Client: A lone tryptophan stands out among the methionines and glutamates of the helical site on my target, a hemoglobin-like flavoprotein from Sphingomonadaceae.

The target sequence: MMTDSATIDDSPAMMAVMERAGEAGVDIVPIIFDRFFAEFPETRALFPHVEAAAGRMVNETLEALFGLAEGAWWVNTTIVNFVDLHRNYGAIPMAQWTAWIDMTVDALLEAASESADGGAAWRRQAERLKAMIDA

My starting minibinder: RRRRVRVRVGNVAADIVEARRLAGNPVRREGDLAVFFVRRDGKALILVKPGGTTMSFEILDPDDLDEPSEEQVDDAVELFREALAQ

Predicted complex (target, then binder):
Amino acid sequence: MMTDSATIDDSPAMMAVMERAGEAGVDIVPIIFDRFFAEFPETRALFPHVEAAAGRMVNETLEALFGLAEGAWWVNTTIVNFVDLHRNYGAIPMAQWTAWIDMTVDALLEAASESADGGAAWRRQAERLKAMIDA
Amino acid sequence: RRRRVRVRVGNVAADIVEARRLAGNPVRREGDLAVFFVRRDGKALILVKPGGTTMSFEILDPDDLDEPSEEQVDDAVELFREALAQ
Repeated sequence: MMTDSATIDDSPAMMAVMERAGEAGVDIVPIIFDRFFAEFPETRALFPHVEAAAGRMVNETLEALFGLAEGAWWVNTTIVNFVDLHRNYGAIPMAQWTAWIDMTVDALLEAASESADGGAAWRRQAERLKAMIDA
Repeated sequence: RRRRVRVRVGNVAADIVEARRLAGNPVRREGDLAVFFVRRDGKALILVKPGGTTMSFEILDPDDLDEPSEEQVDDAVELFREALAQ
């Protein structure tokens, strides 16, 4: 019987972070894009309609990370299709994928004032997502 | 009366949480699209397409206190599909 209180299922801790971030009421979407465009100003031309696309990309990133934690069947297919679609716009450097994912997680954890197990859970899934994209 | 809702901004995390809590109780399902009614910060509709898109829409007519009208849901679905076409 596993009574150690330790869990390897990241999804409860990740959900708790999401709940705290939601309660804080912070809009992380402009935060992420401001940071991303500051680091990669050349990418701004790829988003002529930032307002229309911005929330969707953040949402898709969060949902993918959650799907990885939950072992959802659709996540592998979704990530492959997402990467293949973006290759049609030219090869996206891994540095940009990495920065986007990390900036998304950073902004979420900051909004939640997270400093412990929830942060570790989100970063584990972020590393999994980066590894899948690199493959 | 096409516009009984508008895109609600500013809280992607809360929208995802509420959609996941309500996953078994949509007020409408059209193919893979699910629509949920929520009462956080006023009344809203949260629309989810599996594979990564959640958007929320603020309901502009407070007369529908405990459930959305068909027209409110129709407007939200139209706006959601327009956003996905971009």

Consultant: The structures here are computed, so every effect on binding is a prediction rather than a measurement. The binder's first helix lays V12, A13, I16 and V17 across target M18, A21, N59 and L62, while its R20 forms salt bridges with target E63 and E70. Each mutant is built on the running best and compared with it.

Client: Up, down, or flat: binding after A13→N?

Consultant: Predicted sharply down. Binder A13 nestles against target M18 and A21, and the mutant has no reliable bound arrangement. Asparagine is probably too large and polar for that greasy spot.

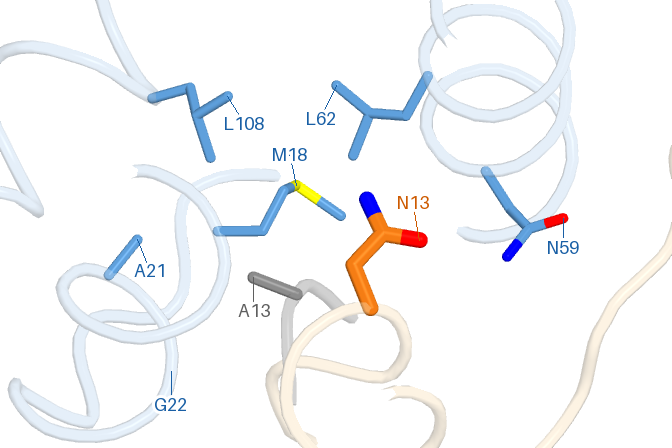
A13→N overlaid on the earlier pose, with the old side chain gray, the new one orange and target residues, including M18 and A21, blue. Throughout, dashed lines are the polar contacts of just the one model drawn; the text goes by what most predictions agree on, which may be fewer bonds.

Client: How does A14→G + I16→P alter the way the binder recognises the target?

Consultant: Modelled recognition worsens greatly. Binder A14 rests on target G22, and I16 on target M18, L62 and E63, but the mutant cannot be placed confidently. Glycine and proline both tend to destabilise helices, so either could be responsible.

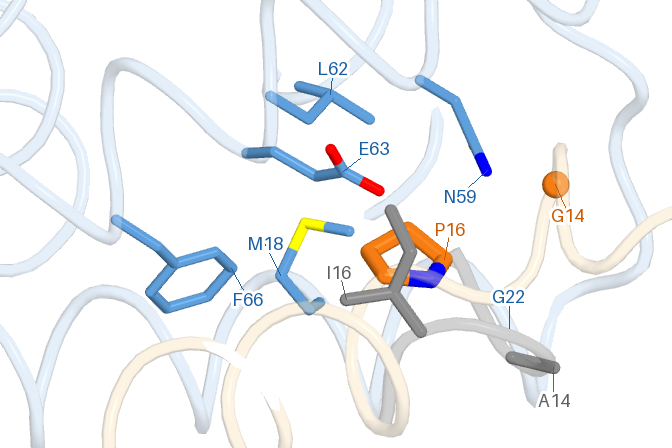
A14→G + I16→P near target M18, G22, L62 and E63.

Client: Verdict on R20→N + L84→Y?

Consultant: Strongly detrimental in the prediction, with no dependable pose. Asparagine lacks the charge and reach that binder R20 offers target E63 and E70. However, L84 in the binder's second helix, which grazes target R56, also changes, so the cause is not isolated.

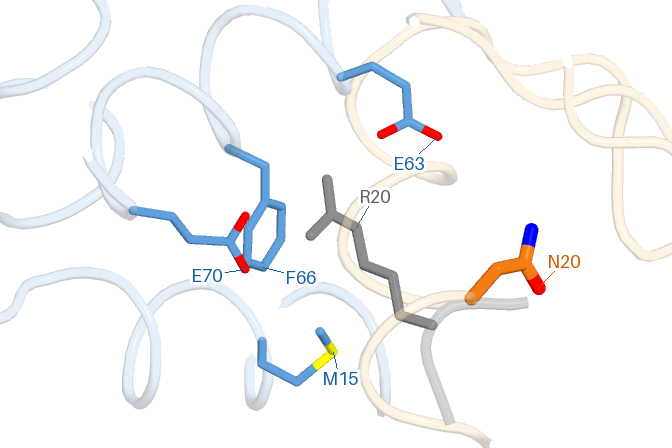
R20→N overlaid on the earlier pose, near target E63, F66 and E70.

Client: Is binding up, down, or flat after G51→A?

Consultant: Predicted far up, making this the running best. The loop glycine only brushes target W74 and T78, whereas alanine sits against W74, the site's tryptophan. Its methyl plausibly suits the ring and steadies the loop. Binder V12 also gains target V58, while binder A14 leaves target G22.

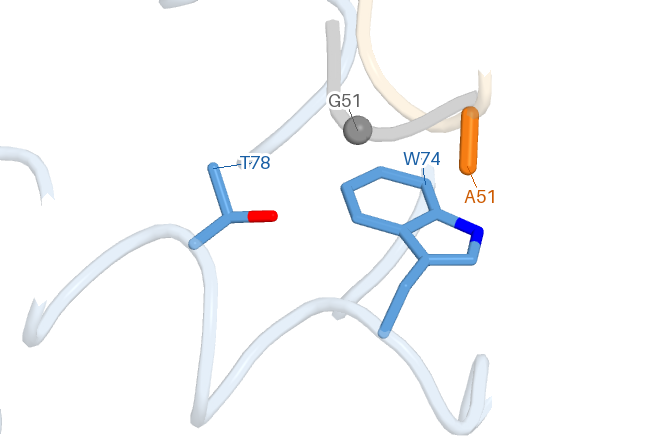
G51→A beside target W74 and T78.

Client: What does R21→N + G52→I do to recognition?

Consultant: It is expected to worsen greatly, and no convincing complex emerges. Binder R21, in the first helix, has no stable contact here, and loop G52 skims target N59, E60, E63 and W74. Isoleucine may crowd that space, though the mutations cannot be separated.

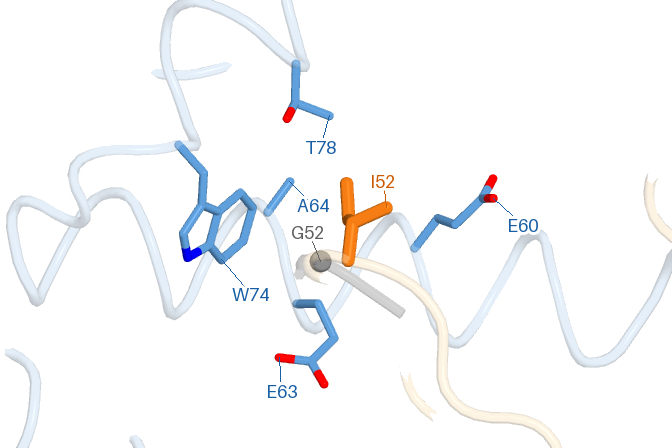
G52→I near target E60, E63 and W74.

Client: Your verdict on R20→M?

Consultant: Predicted to be very detrimental, leaving the pose uncertain. Methionine might mimic arginine's nonpolar contact with target F66, but cannot replace its salt bridges to E63 and E70, suggesting that charge matters.

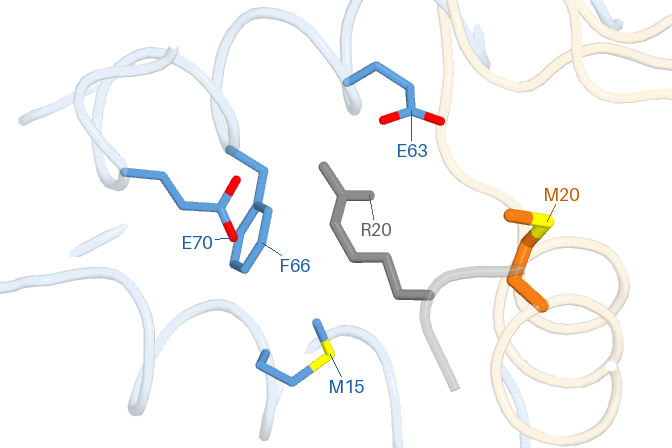
R20→M overlaid on the earlier pose, near target E63, F66 and E70.

Client: Up, down, or flat with G10→N + N11→D?

Consultant: Computed binding is far down. In this binder loop, position 10 stays marginal beside target D27, while D11 loses the hydrogen bond from N11 to the backbone of target G22. Aspartate lacks asparagine's amide donor, a plausible but unproven cause.

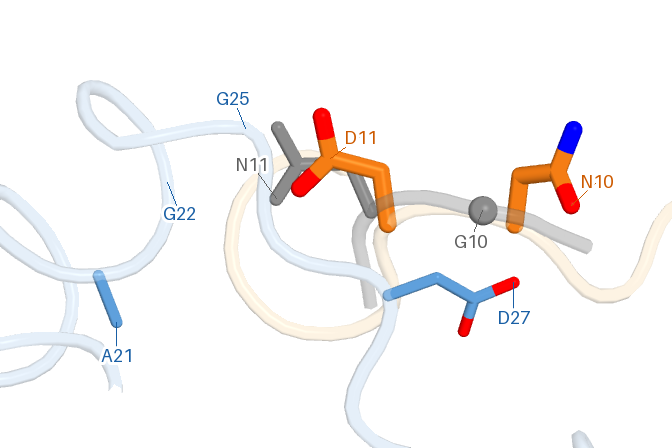
G10→N + N11→D near target G22, G25 and D27.

Client: How does V9→Y + T53→K affect recognition?

Consultant: It is essentially unchanged in the model, so neither loop mutation is kept. Binder Y9 reaches target E51 and A52, where valine made little contact. Binder K53 trades threonine's hydrogen bond to target E60 for a salt bridge. The effects may be small or may cancel.

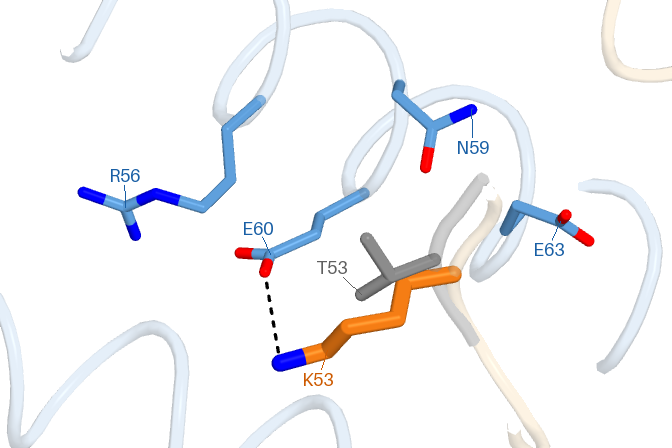
T53→K near target R56, N59, E60 and E63.

Client: Verdict on R20→Y?

Consultant: Heavily detrimental, by prediction, with no trustworthy placement. A ring might suit target F66, but tyrosine, like asparagine and methionine, brings no positive charge to target E63 and E70.

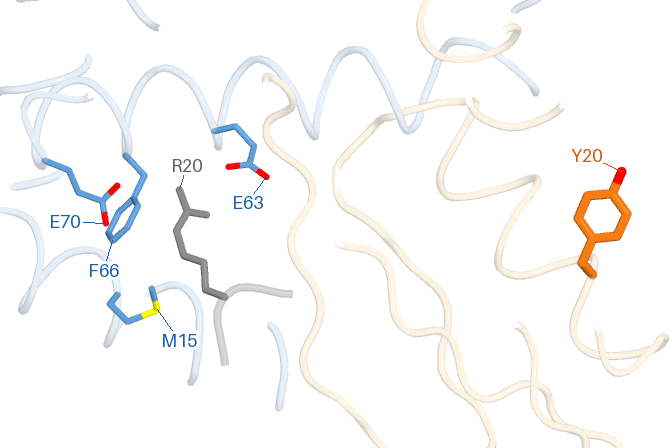
R20→Y overlaid on the earlier pose, near target E63, F66 and E70.

Client: Which way does binding go after K49→E?

Consultant: Steeply down in the prediction, and the pose is unresolved. K49, on a binder strand, forms a salt bridge with target E63. Glutamate probably turns that attraction into repulsion.

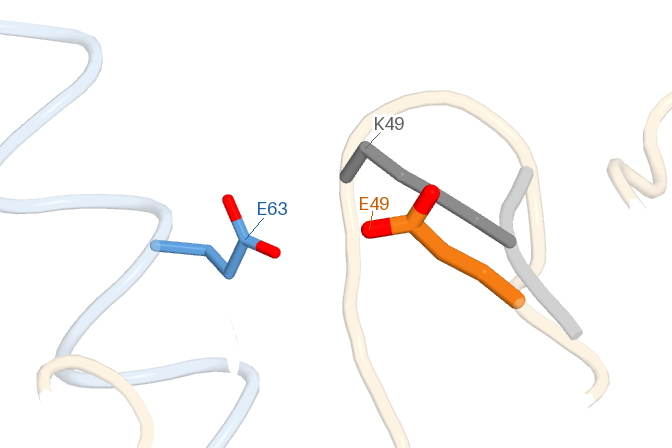
K49→E overlaid on the earlier pose, beside target E63.

Client: How does recognition respond to V12→L + A51→K?

Consultant: It is predicted to worsen greatly. Binder L12 keeps target V58 and N59 and adds V29, and binder K51 still meets target W74. Binder V17 gains target M15, but binder T53 loses its hydrogen bond to target E60. Either larger side chain might disturb the fit.

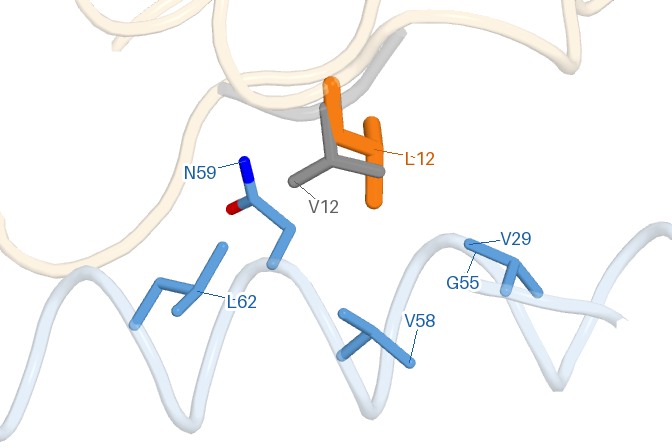
V12→L among target V29, V58 and N59.

Client: What is the verdict on V9→F?

Consultant: Beneficial in the model, and it joins A51 in the running best. Valine hardly reaches target D27, E51 and G55, whereas phenylalanine lies along target G55, R56 and N59, probably burying more surface. Tyrosine sits differently, but its accompanying mutation prevents a clean comparison.

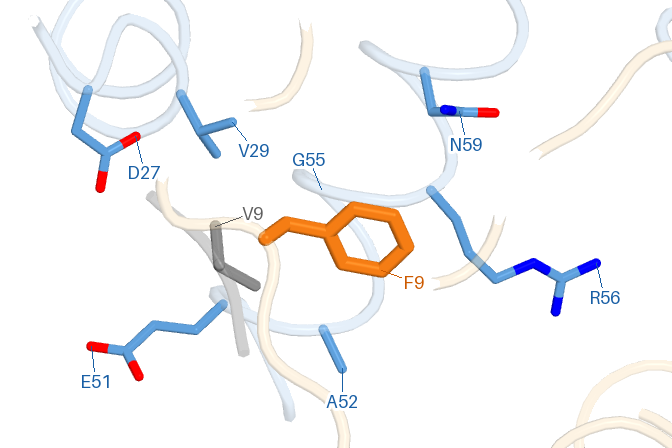
V9→F near target G55, R56 and N59.

Client: Up, down, or flat: G10→D + T53→M?

Consultant: Predicted binding is up, and both are carried forward. Binder position 10 still only grazes target V26 and D27. Binder T53 makes just glancing contact in the running best, while methionine settles against target E60. That packing may explain the gain, though neither mutation is tested alone.

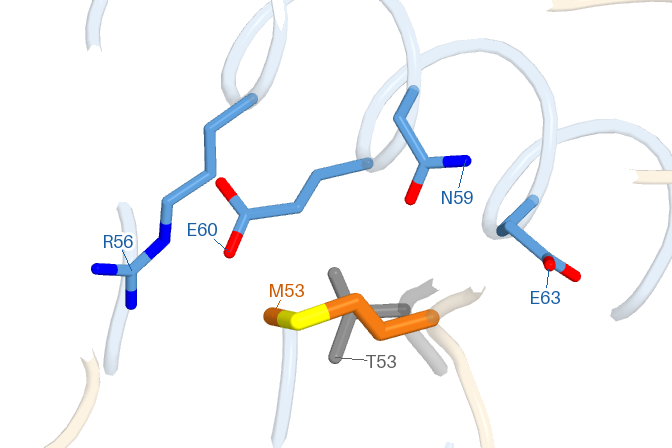
T53→M near target R56, N59, E60 and E63.

Client: Does R8→V alter recognition?

Consultant: Modelled recognition is about the same, so R8 stays. Neither side chain engages the target steadily from this loop.

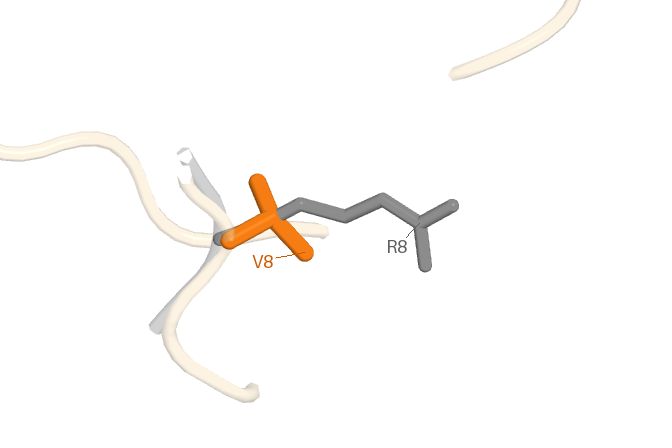
R8→V, with no target residue close enough to draw.

Client: Verdict on A34→R?

Consultant: Neutral by prediction, and not adopted. Neither residue at this strand position has a lasting target contact. A salt bridge that the running best now makes between binder R21 and target E19 disappears, at no evident cost.

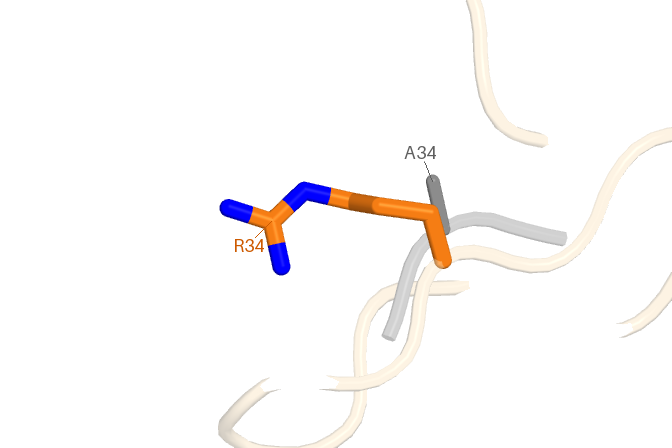
A34→R, with no target residue within drawing range.

Client: Binding after P50→S: up, down, or flat?

Consultant: Predicted flat, so proline remains. Although it lies between binder K49 and A51, this loop position holds no steady target contact with either side chain.

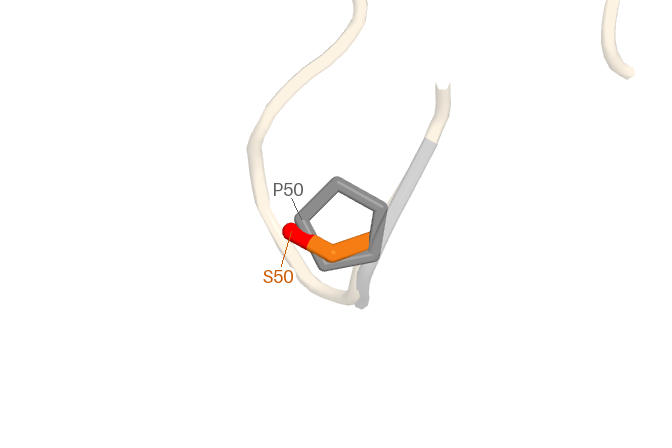
P50→S, with no target residue near enough to show.

Client: How does V12→Y change recognition?

Consultant: Computed recognition worsens greatly. Tyrosine keeps target N59 but exchanges V58 for V29 and G55. Binder F9 loses target R56, binder A13 loses target A21, and the hydrogen bond from binder N11 to target G22 goes. The bulky ring probably pushes its neighbours out of place.

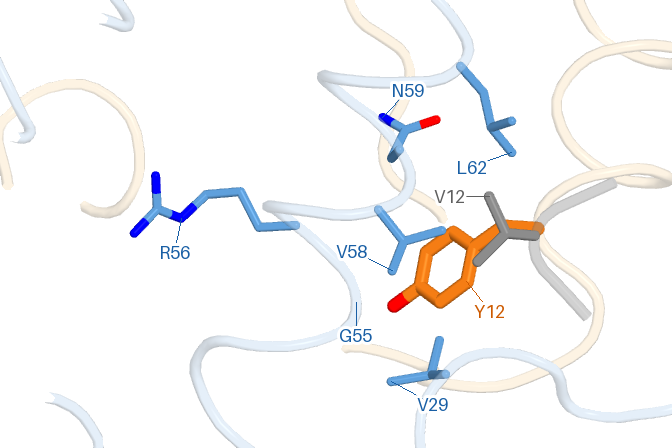
V12→Y among target V29, G55, V58 and N59.

Client: Which design comes out best overall?

Consultant: The one carrying V9→F + G10→D + G51→A + T53→M. It is predicted to bind far better than the start, with a confidently modelled interface.

Its sequence: RRRRVRVRFDNVAADIVEARRLAGNPVRREGDLAVFFVRRDGKALILVKPAGMTMSFEILDPDDLDEPSEEQVDDAVELFREALAQ

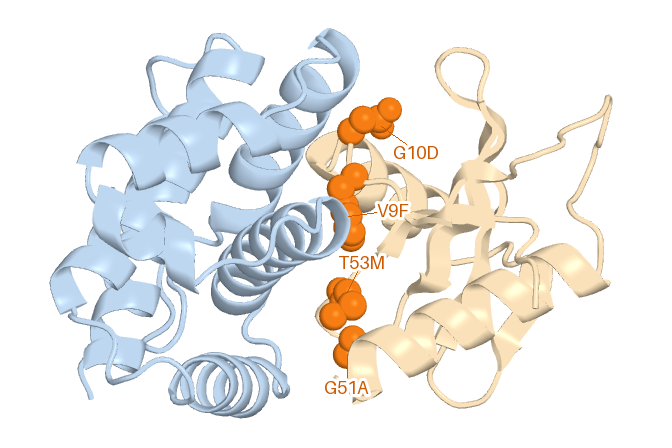
The whole final complex, with the target pale blue, the binder pale orange and side chains that differ from the start as orange spheres.

Client: So what does this target want from a binder?

Consultant: The predictions favor a helix with compact V12 and A13, plus nonpolar I16 and V17, over the target patch around M18, A21, V58 and L62. They favor positive charge at binder R20 and K49, facing target E63, and the best design retains hydrogen bonds from binder N11 to target G22 and from binder T54 to target N59 and E63.

The gains come in the binder's loops: phenylalanine at 9 along target G55, R56 and N59, alanine at 51 against target W74, and methionine at 53 on target E60, introduced together with aspartate at 10.

The models argue against removing or reversing those positive charges and against enlarging binder positions 12 or 13. Less certainly, because the evidence comes from paired mutations, they discourage helix breakers at 14 and 16, aspartate at 11, and bulk at 51 or 52.